# Designing a minibinder for flagellar protein FlgN

The target is flagellar protein FlgN from Agromyces atrinae.

Target sequence: MAIMMTDDGGGLAAQLDLLPRRQAALDERVIPAIARLLDDVRTQGTALIPGVHGSWWHSPSRVEYAGGLVELRARVLELEERLSAAHRDAITERAAIEREIEAIAAWSAARVSS

Starting binder: MIKEIIKSYNKLKEIVLKNLNSSDEQDRKFLQEELKTIDNGTELIEFYLNPDDPSSDSGDIFREAFSEVLEKLDE

Predicted structure:
């Protein structure tokens, strides 16, 4: 905490410039992009994972295809888990940036009040 | 992991195409729908991972956001 609030005018000025830009990028670009992909993966499951749920396909290749579906489903589930973690991490970073901006503003106000 | 997902889609597509012309009408109809689903899934994954799309706002946004996501998804 103290290291981010150093009295180094160059370092503090850089943070005051970079933090709002990173927050805006997270709000306007990163979080929405991850959320959109997550939504597509979650709500279009049948659109992403072909559904051989019945047995009306009569071919020796059906067993091979079913195995491929299990493999694909496992990989798509892993993608969803990683996207969910990335989404949560981005939200956490955004909240941390908001708190840091607020802390800098409070420290700046306290210094000026003297 | 993204390359493996595309590889999995391609494997399914090969199986569908191998069986498409030799199947009866009901099976062929099913396989044609599966092919559409496979192609849609492939395109959705490639769109998010390969922002080669010409200069759209989505491509630019996704390219910036995607580099960070790629580091976390690790292949």
């Amino acid at each position: 905490m103290a290291i981010m609030m150093t009295d180094d005018g160059g370092g503090l000025a850089a943070q005051l410039d970079l933090l709002p830009r990173r927050q805006a990028a997270l709000d306007e670009r990163v979080i929405p992009a991850i959320a959109r992909l997550l939504d597509d993966v979650r709500t279009q499951g049948t659109a992403l994972i072909p559904g051989v749920h019945g047995s009306w396909w009569h071919s020796p290749s059906r067993v091979e295809y079913a195995g491929g579906l299990v493999e694909l489903r496992a990989r798509v589930l892993e993608l969803e888990e990683r996207l969910s973690a990335a989404h949560r991490d981005a939200i956490t970073e955004r909240a941390a940036i908001e708190r840091e901006i607020e802390a800098i503003a409070a420290w700046s106000a306290a210094r000026v009040s003297s | 992991m993204i390359k493996e997902i595309i590889k999995s889609y391609n494997k399914l597509k090969e199986i569908v195409l191998k069986n498409l012309n030799s199947s009866d009408e009901q099976d062929r109809k099913f396989l044609q729908e599966e092919l559409k689903t496979i192609d849609n899934g492939t395109e959705l994954i490639e769109f998010y991972l390969n922002p080669d799309d010409p200069s759209s706002d989505s491509g630019d946004i996704f390219r910036e956001a995607f580099s960070e996501v790629l580091e976390k998804l690790d292949e």

All structures and outcomes here are computed predictions, not experimental measurements.

## Around the target's Pro50 and Trp57

Is the Q32E, E34Q, L73I variant a gain, a loss or neutral against the parent, the best design so far? It is predicted to be neutral, so the starting design stays. On the binder's second helix, Gln34 keeps glutamate's contacts with target Pro50 and Tyr65, though not its hydrogen bond to the Gly51 backbone. Ile73, on the third helix, preserves leucine's contacts and adds target Leu83. Binder position 32 stays clear of the target.

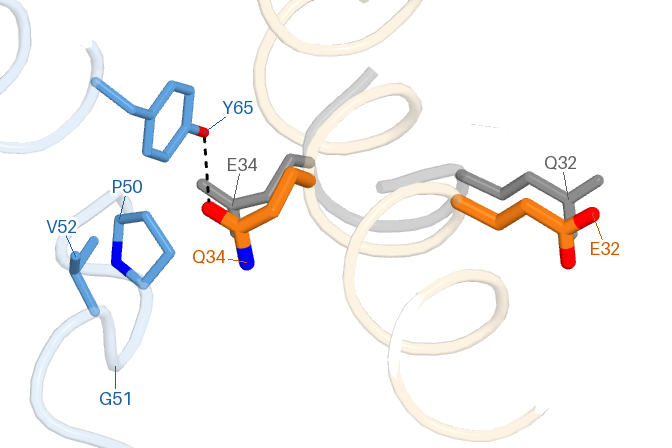
E34Q and Q32E with target Pro50, Gly51, Val52 and Tyr65, showing old side chains in gray, new ones in orange and target residues in blue. Throughout, dashed lines are the polar contacts of just the one model drawn; the text goes by what most predictions agree on, which may be fewer bonds.

In what direction, if any, do M1W, K18Q and E34S move binding? Sharply downward, by prediction, and the parent stays. The short Ser34 still bonds to target Tyr65 but misses Pro50 and Gly51. At the binder's tip, Trp1 retains target Leu79 and Arg82 but loses Glu78, while Gln18 gives up faint contacts with target Ser61 and Glu64. The edits' shares cannot be separated.

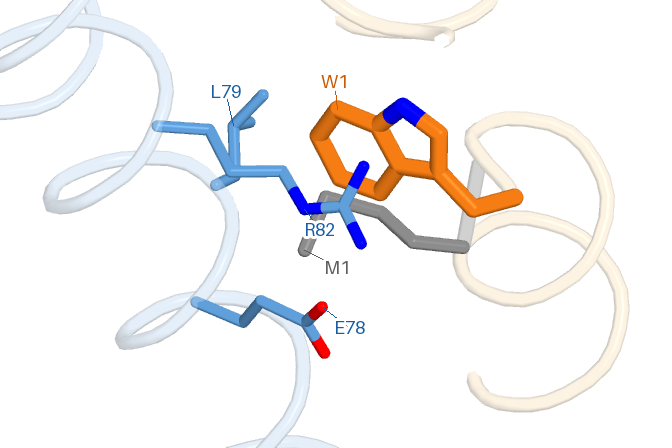
M1W with target Glu78, Leu79 and Arg82.

Do D27E and L44P tend to improve or spoil binding? They seem to do neither in the prediction, so neither is kept. The longer Glu27 reaches target Trp56 and moves its hydrogen bond from the His58 backbone to Trp57. Pro44, a poor fit for a helix, keeps target Asp40 but loses Leu48. Gains and losses may cancel.

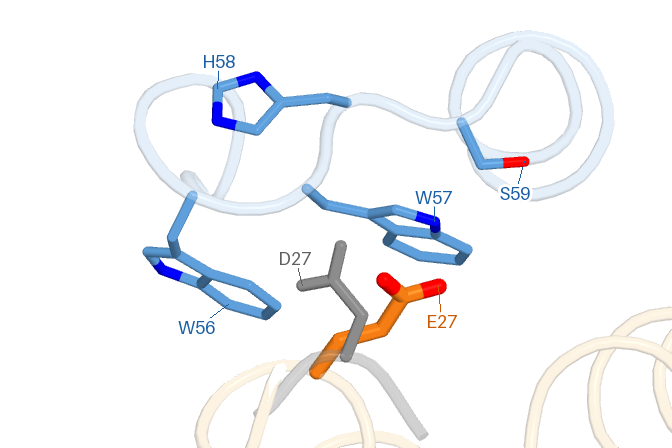
D27E with target Trp56, Trp57, His58 and Ser59.

Do V16Y and Y48T compromise binding relative to the parent? Yes, severely in the prediction, and both are dropped. The variant cannot be placed reliably on the target, so only the old contacts offer clues. Binder Val16 lies against target Tyr65, where a ring may not fit. Binder Tyr48 touches target Leu37 and hydrogen-bonds to Asp40, a reach threonine probably lacks.

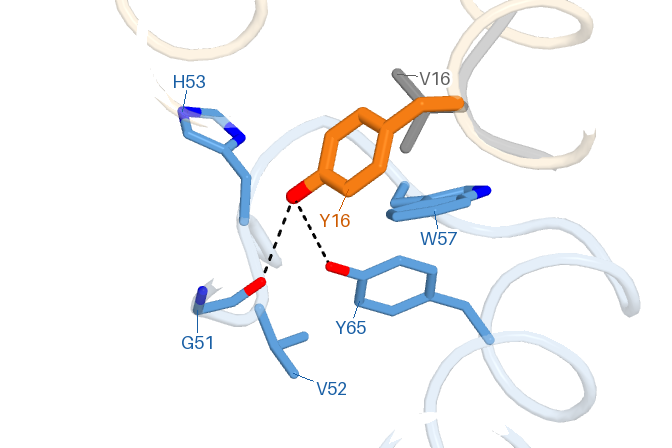
V16Y with target Gly51, Val52, His53, Trp57 and Tyr65.

Do K7S and E34Q reduce affinity? No, predicted affinity seems steady, and the parent stays. Binder position 7 makes no lasting contact either way. Gln34 this time holds target Pro50 and the Gly51 backbone while releasing Tyr65, suggesting that this site needs no negative charge.

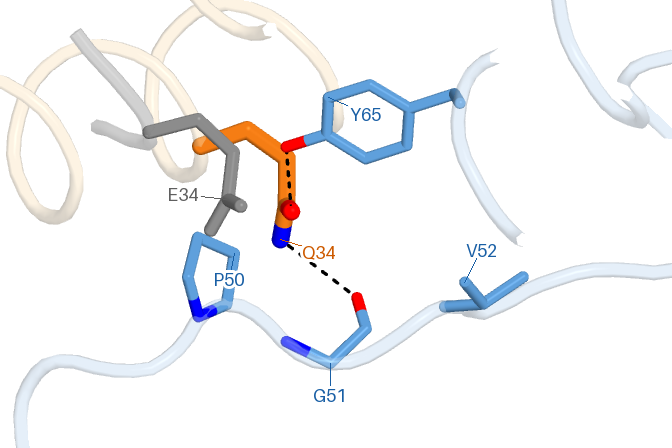
E34Q with target Pro50, Gly51, Val52 and Tyr65.

What is the binding consequence of D27E, E34M and V69I? Predicted binding is reduced, and the variant is set aside. Met34 rests against target Trp57 and Tyr65, abandoning Pro50 and glutamate's hydrogen bonds. Ile69 touches target Ile34 as valine does, and Glu27 adds Trp56 and a bond to Trp57. Since D27E also appears in a neutral variant, methionine's lack of a polar tip is the likelier cause.

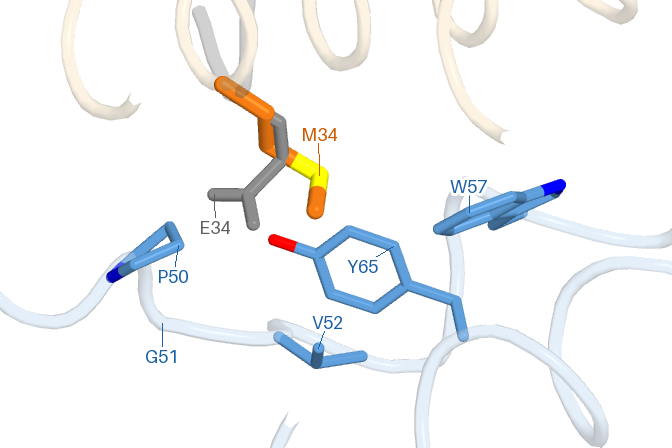
E34M with target Pro50, Gly51, Val52, Trp57 and Tyr65.

Is the Y9I, E34F variant a gain, a loss or neutral? It is a large predicted loss, with no dependable bound arrangement, and is discarded. In the parent, binder Tyr9 touches target Leu48 and Leu72 and hydrogen-bonds to the Leu48 backbone. Neither the isoleucine nor the phenylalanine side chain can hydrogen-bond, so the pair plausibly removes polar anchors from both flanks of the target's Pro50 loop.

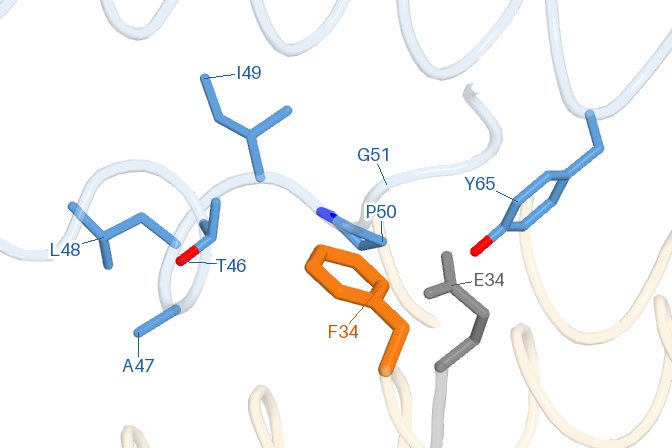
E34F, with the variant laid onto the parent's pose, beside target residues Thr46 through Gly51 and Tyr65.

## The target's Arg82 and Leu48 patches

Which way, if any, do I61W and L73E move binding? Downward in the prediction, so the parent stays. Trp61, in a binder loop, keeps target Arg29 and adds Ala33. Glu73, however, loses leucine's hold on target Leu79 and Arg82, including a backbone hydrogen bond. A nearby arginine does not guarantee a salt bridge, and this spot appears to prefer a hydrophobic side chain.

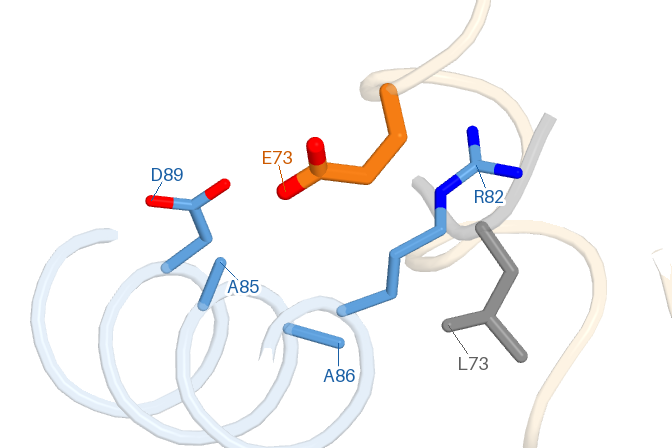
L73E, with the old binder laid onto the new pose, beside target Arg82, Ala85, Ala86 and Asp89.

Do E4K, E34Q and L44F tend to improve or spoil binding? They are predicted to improve it, and this variant becomes the parent. Phe44 keeps target Asp40 and Leu48 and extends to Val41. Lys4 trades a salt bridge with target Arg75 for a backbone hydrogen bond. Gln34 holds target Pro50 and Gly51 but not Tyr65. Its earlier variants are neutral, which points toward the other edits, perhaps the broader hydrophobic cover of Phe44, without isolating either.

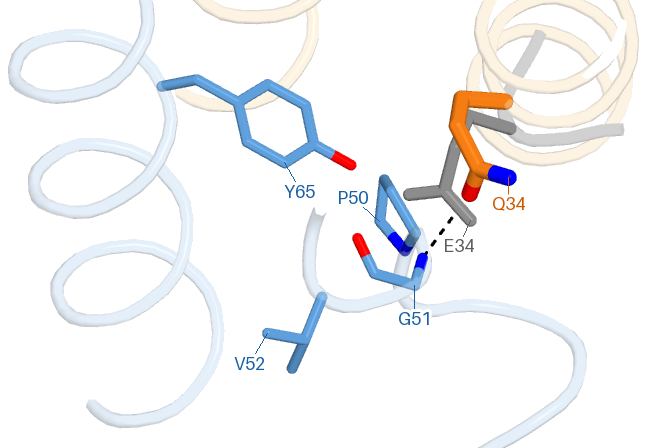
E34Q with target Pro50, Gly51, Val52 and Tyr65.

## The target helix from Glu64 to Leu79

Do M1Q and I15Y compromise binding relative to the new parent? Yes, predicted binding falls steeply, and neither is kept. Gln1 bonds to the target's Arg75 backbone and retains Glu78, but leaves Leu79 and Arg82, which methionine's flexible, nonpolar chain covers. On the first helix, Tyr15 keeps target Glu64 and Tyr65 but loses Trp57. A new hydrogen bond apparently does not repay the lost packing.

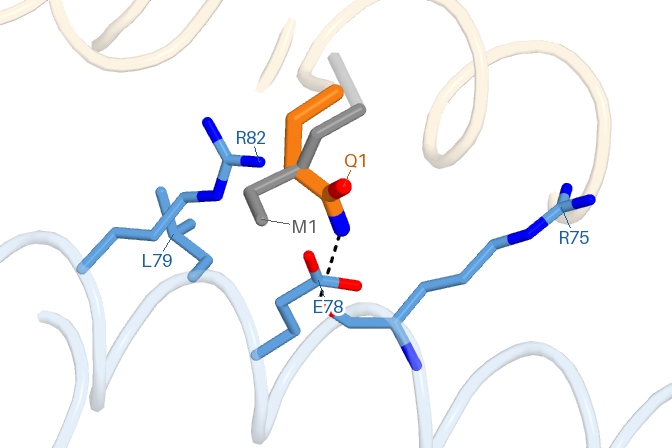
M1Q with target Arg75, Glu78, Leu79 and Arg82.

Do L12R, D27E and F44Y reduce affinity? Yes, predicted affinity decreases, and the parent stays. Binder Leu12 nestles among target Tyr65, Gly68, Leu69 and Leu72. Arginine loses Leu72 and brings a charge into this largely nonpolar site, the likeliest problem. Tyr44 preserves phenylalanine's contacts, while Glu27 loses target Trp56 and gains a bond to Trp57.

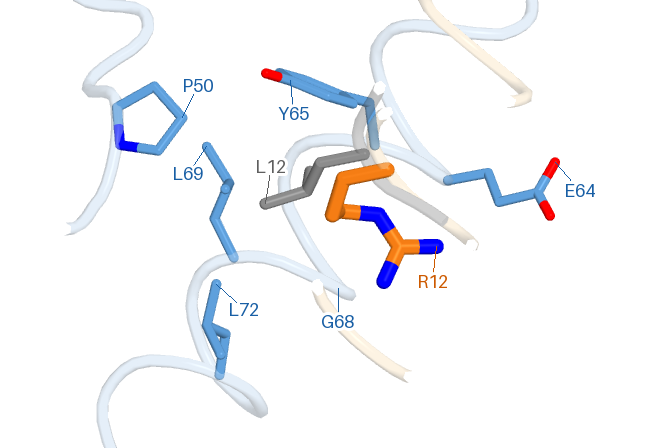
L12R with target Pro50, Glu64, Tyr65, Gly68, Leu69 and Leu72.

What do I45Y and F62K mean for binding? Predicted binding is enhanced, and both edits pass into the next parent. Binder Ile45 only grazes target Leu79, whereas tyrosine also brushes Val41, Gly45 and Val76. Lys62, in the loop, gives up phenylalanine's contact with target Leu37. Elsewhere, binder Ile5 gains target Val76. The ring may fill spare room, but such light contacts do not clearly explain the gain.

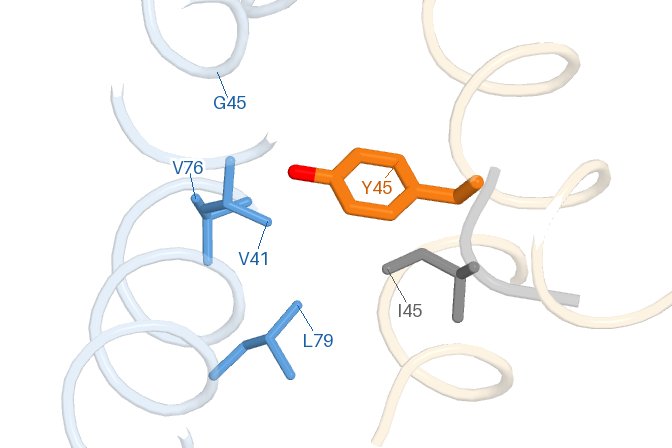
I45Y with target Val41, Gly45, Val76 and Leu79.

## The two ends of the interface

Is the N19E, T37A variant a gain, a loss or neutral? It is computed to be neutral and is not carried forward. Glu19 loses asparagine's contact with target Trp57 but keeps the hydrogen bond to Ser61 and adds another to Ser59. Ala37 retains target Pro50 while releasing Leu48. Both positions appear to allow some latitude.

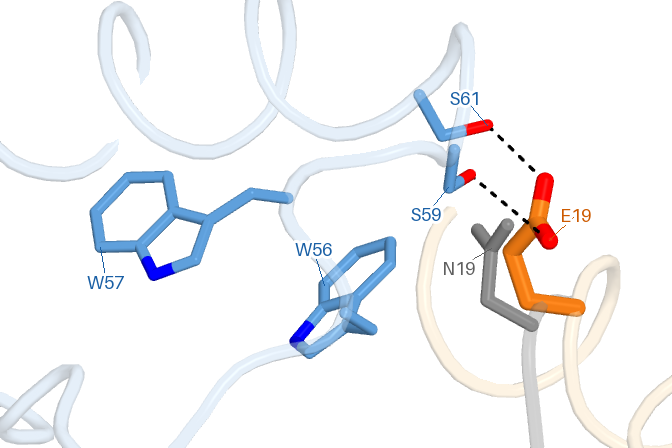
N19E with target Trp56, Trp57, Ser59 and Ser61.

In what direction, if any, do M1K and F66M move binding? The prediction moves downward, leaving the parent in place. Lys1 forms a salt bridge with target Glu78, but loses Leu79 and sits near the like charge of Arg82, which may offset the benefit. On the third helix, Met66 exchanges phenylalanine's contacts with target Ala33 and Arg36 for Leu37.

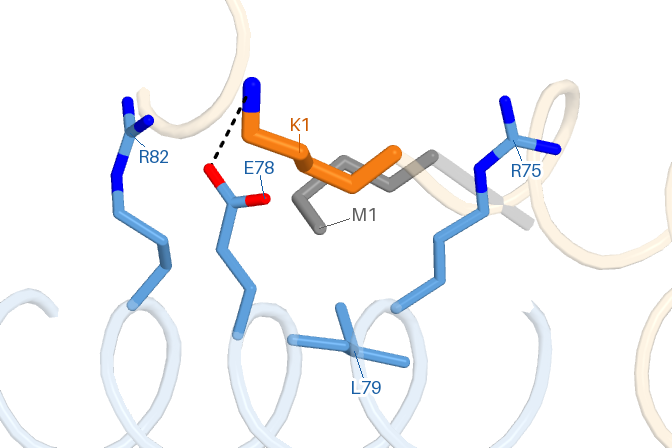
M1K with target Arg75, Glu78, Leu79 and Arg82.

Do M1N, Q34F and A65L tend to improve or spoil binding? They are predicted to spoil it badly, and all are dropped. Asn1 retains only target Arg82, and Leu65 shifts from target Arg29 to Ala33. Phe34 spreads across target Gly51, His53, Trp56, Trp57 and Tyr65, but loses Pro50 and the backbone hydrogen bond. Binder Phe30 meanwhile loses target Gly51 and Val52, so the new ring may be displacing a useful neighbor.

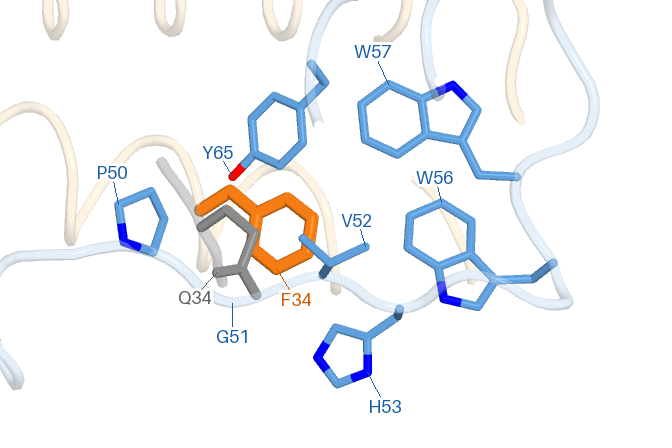
Q34F with target Pro50, Gly51, Val52, His53, Trp56, Trp57 and Tyr65.

Do T37A and L73I compromise binding? No, predicted binding matches that of the parent, which stays. Ala37 again keeps target Pro50 without Leu48. Ile73 reproduces leucine's contacts with target Arg82 and Leu83 and its backbone hydrogen bond, as suits a hydrophobic side chain of the same size.

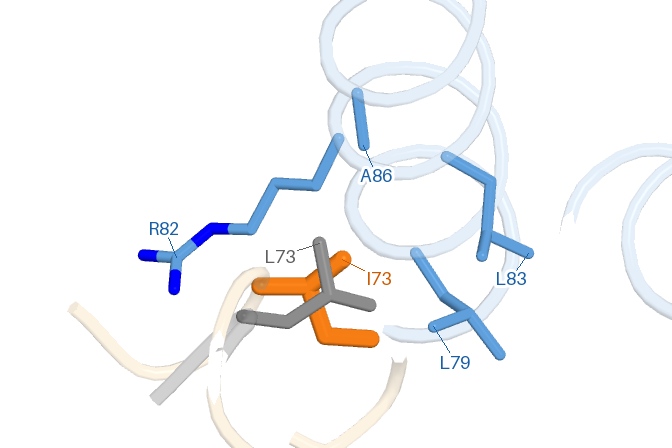
L73I with target Leu79, Arg82, Leu83 and Ala86.

Do K11N, Q34Y and Y45S reduce affinity? Yes, predicted affinity drops sharply, and the parent stays. Asn11 forfeits lysine's salt bridge with target Glu71, and Ser45 loses tyrosine's light contacts. Tyr34 keeps target Pro50, reaches Val52, Trp56, Trp57 and Tyr65, and bonds to the backbone of His53 instead of Gly51. Binder Phe30 again loses target Gly51 and Val52, suggesting crowding, though any of the edits could contribute.

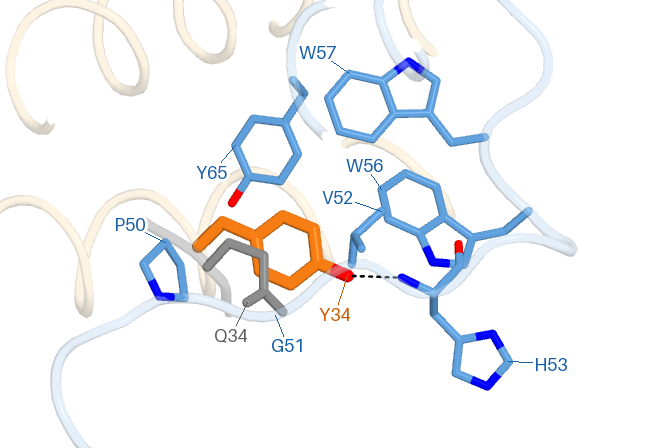
Q34Y with target Pro50, Gly51, Val52, His53, Trp56, Trp57 and Tyr65.

## The whole interface

The best design carries E4K, E34Q, L44F, I45Y and F62K. It is predicted to bind far better than the starting design, with a confidently modelled interface.

Final binder: MIKKIIKSYNKLKEIVLKNLNSSDEQDRKFLQEQLKTIDNGTEFYEFYLNPDDPSSDSGDIKREAFSEVLEKLDE

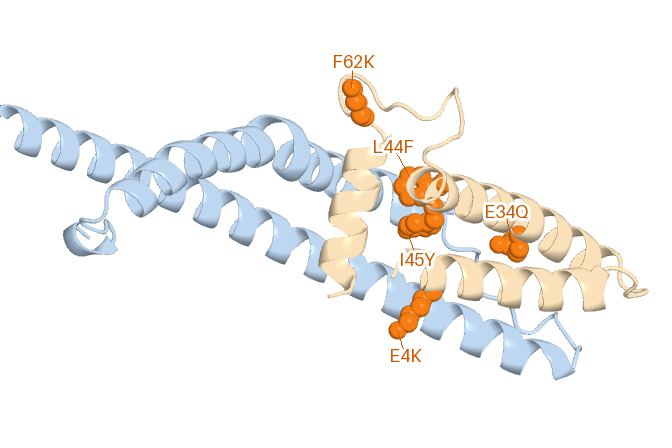
The final complex, with the target pale blue, the binder pale orange and side chains that differ from the start as orange spheres.

Because edits always come in groups, the preferences at single positions are inferences. On the binder's first helix, the predictions favor nonpolar Leu12 and compact Val16 against target Tyr65, Tyr9 bonded to the target's Leu48 backbone, and Lys11 paired with target Glu71. At the tip, they favor methionine over target Leu79 and Arg82, since every variant replacing it fares worse.

On the second helix, they favor glutamine or glutamate at position 34, polar and long enough to reach the target's Pro50 loop while leaving room for binder Phe30. The favored design also has aromatic residues at positions 44, 45 and 48, with Phe44 over target Leu48 and Tyr48 bonded to target Asp40. On the third helix, leucine or isoleucine suits position 73, beside target Arg82 and Leu83.

The predictions argue against charges at binder positions 1, 12 and 73, against serine, methionine or a ring at position 34, and against giving up Tyr9 or Tyr48. They favor keeping hydrophobic packing and existing polar anchors together over simply touching more of the target.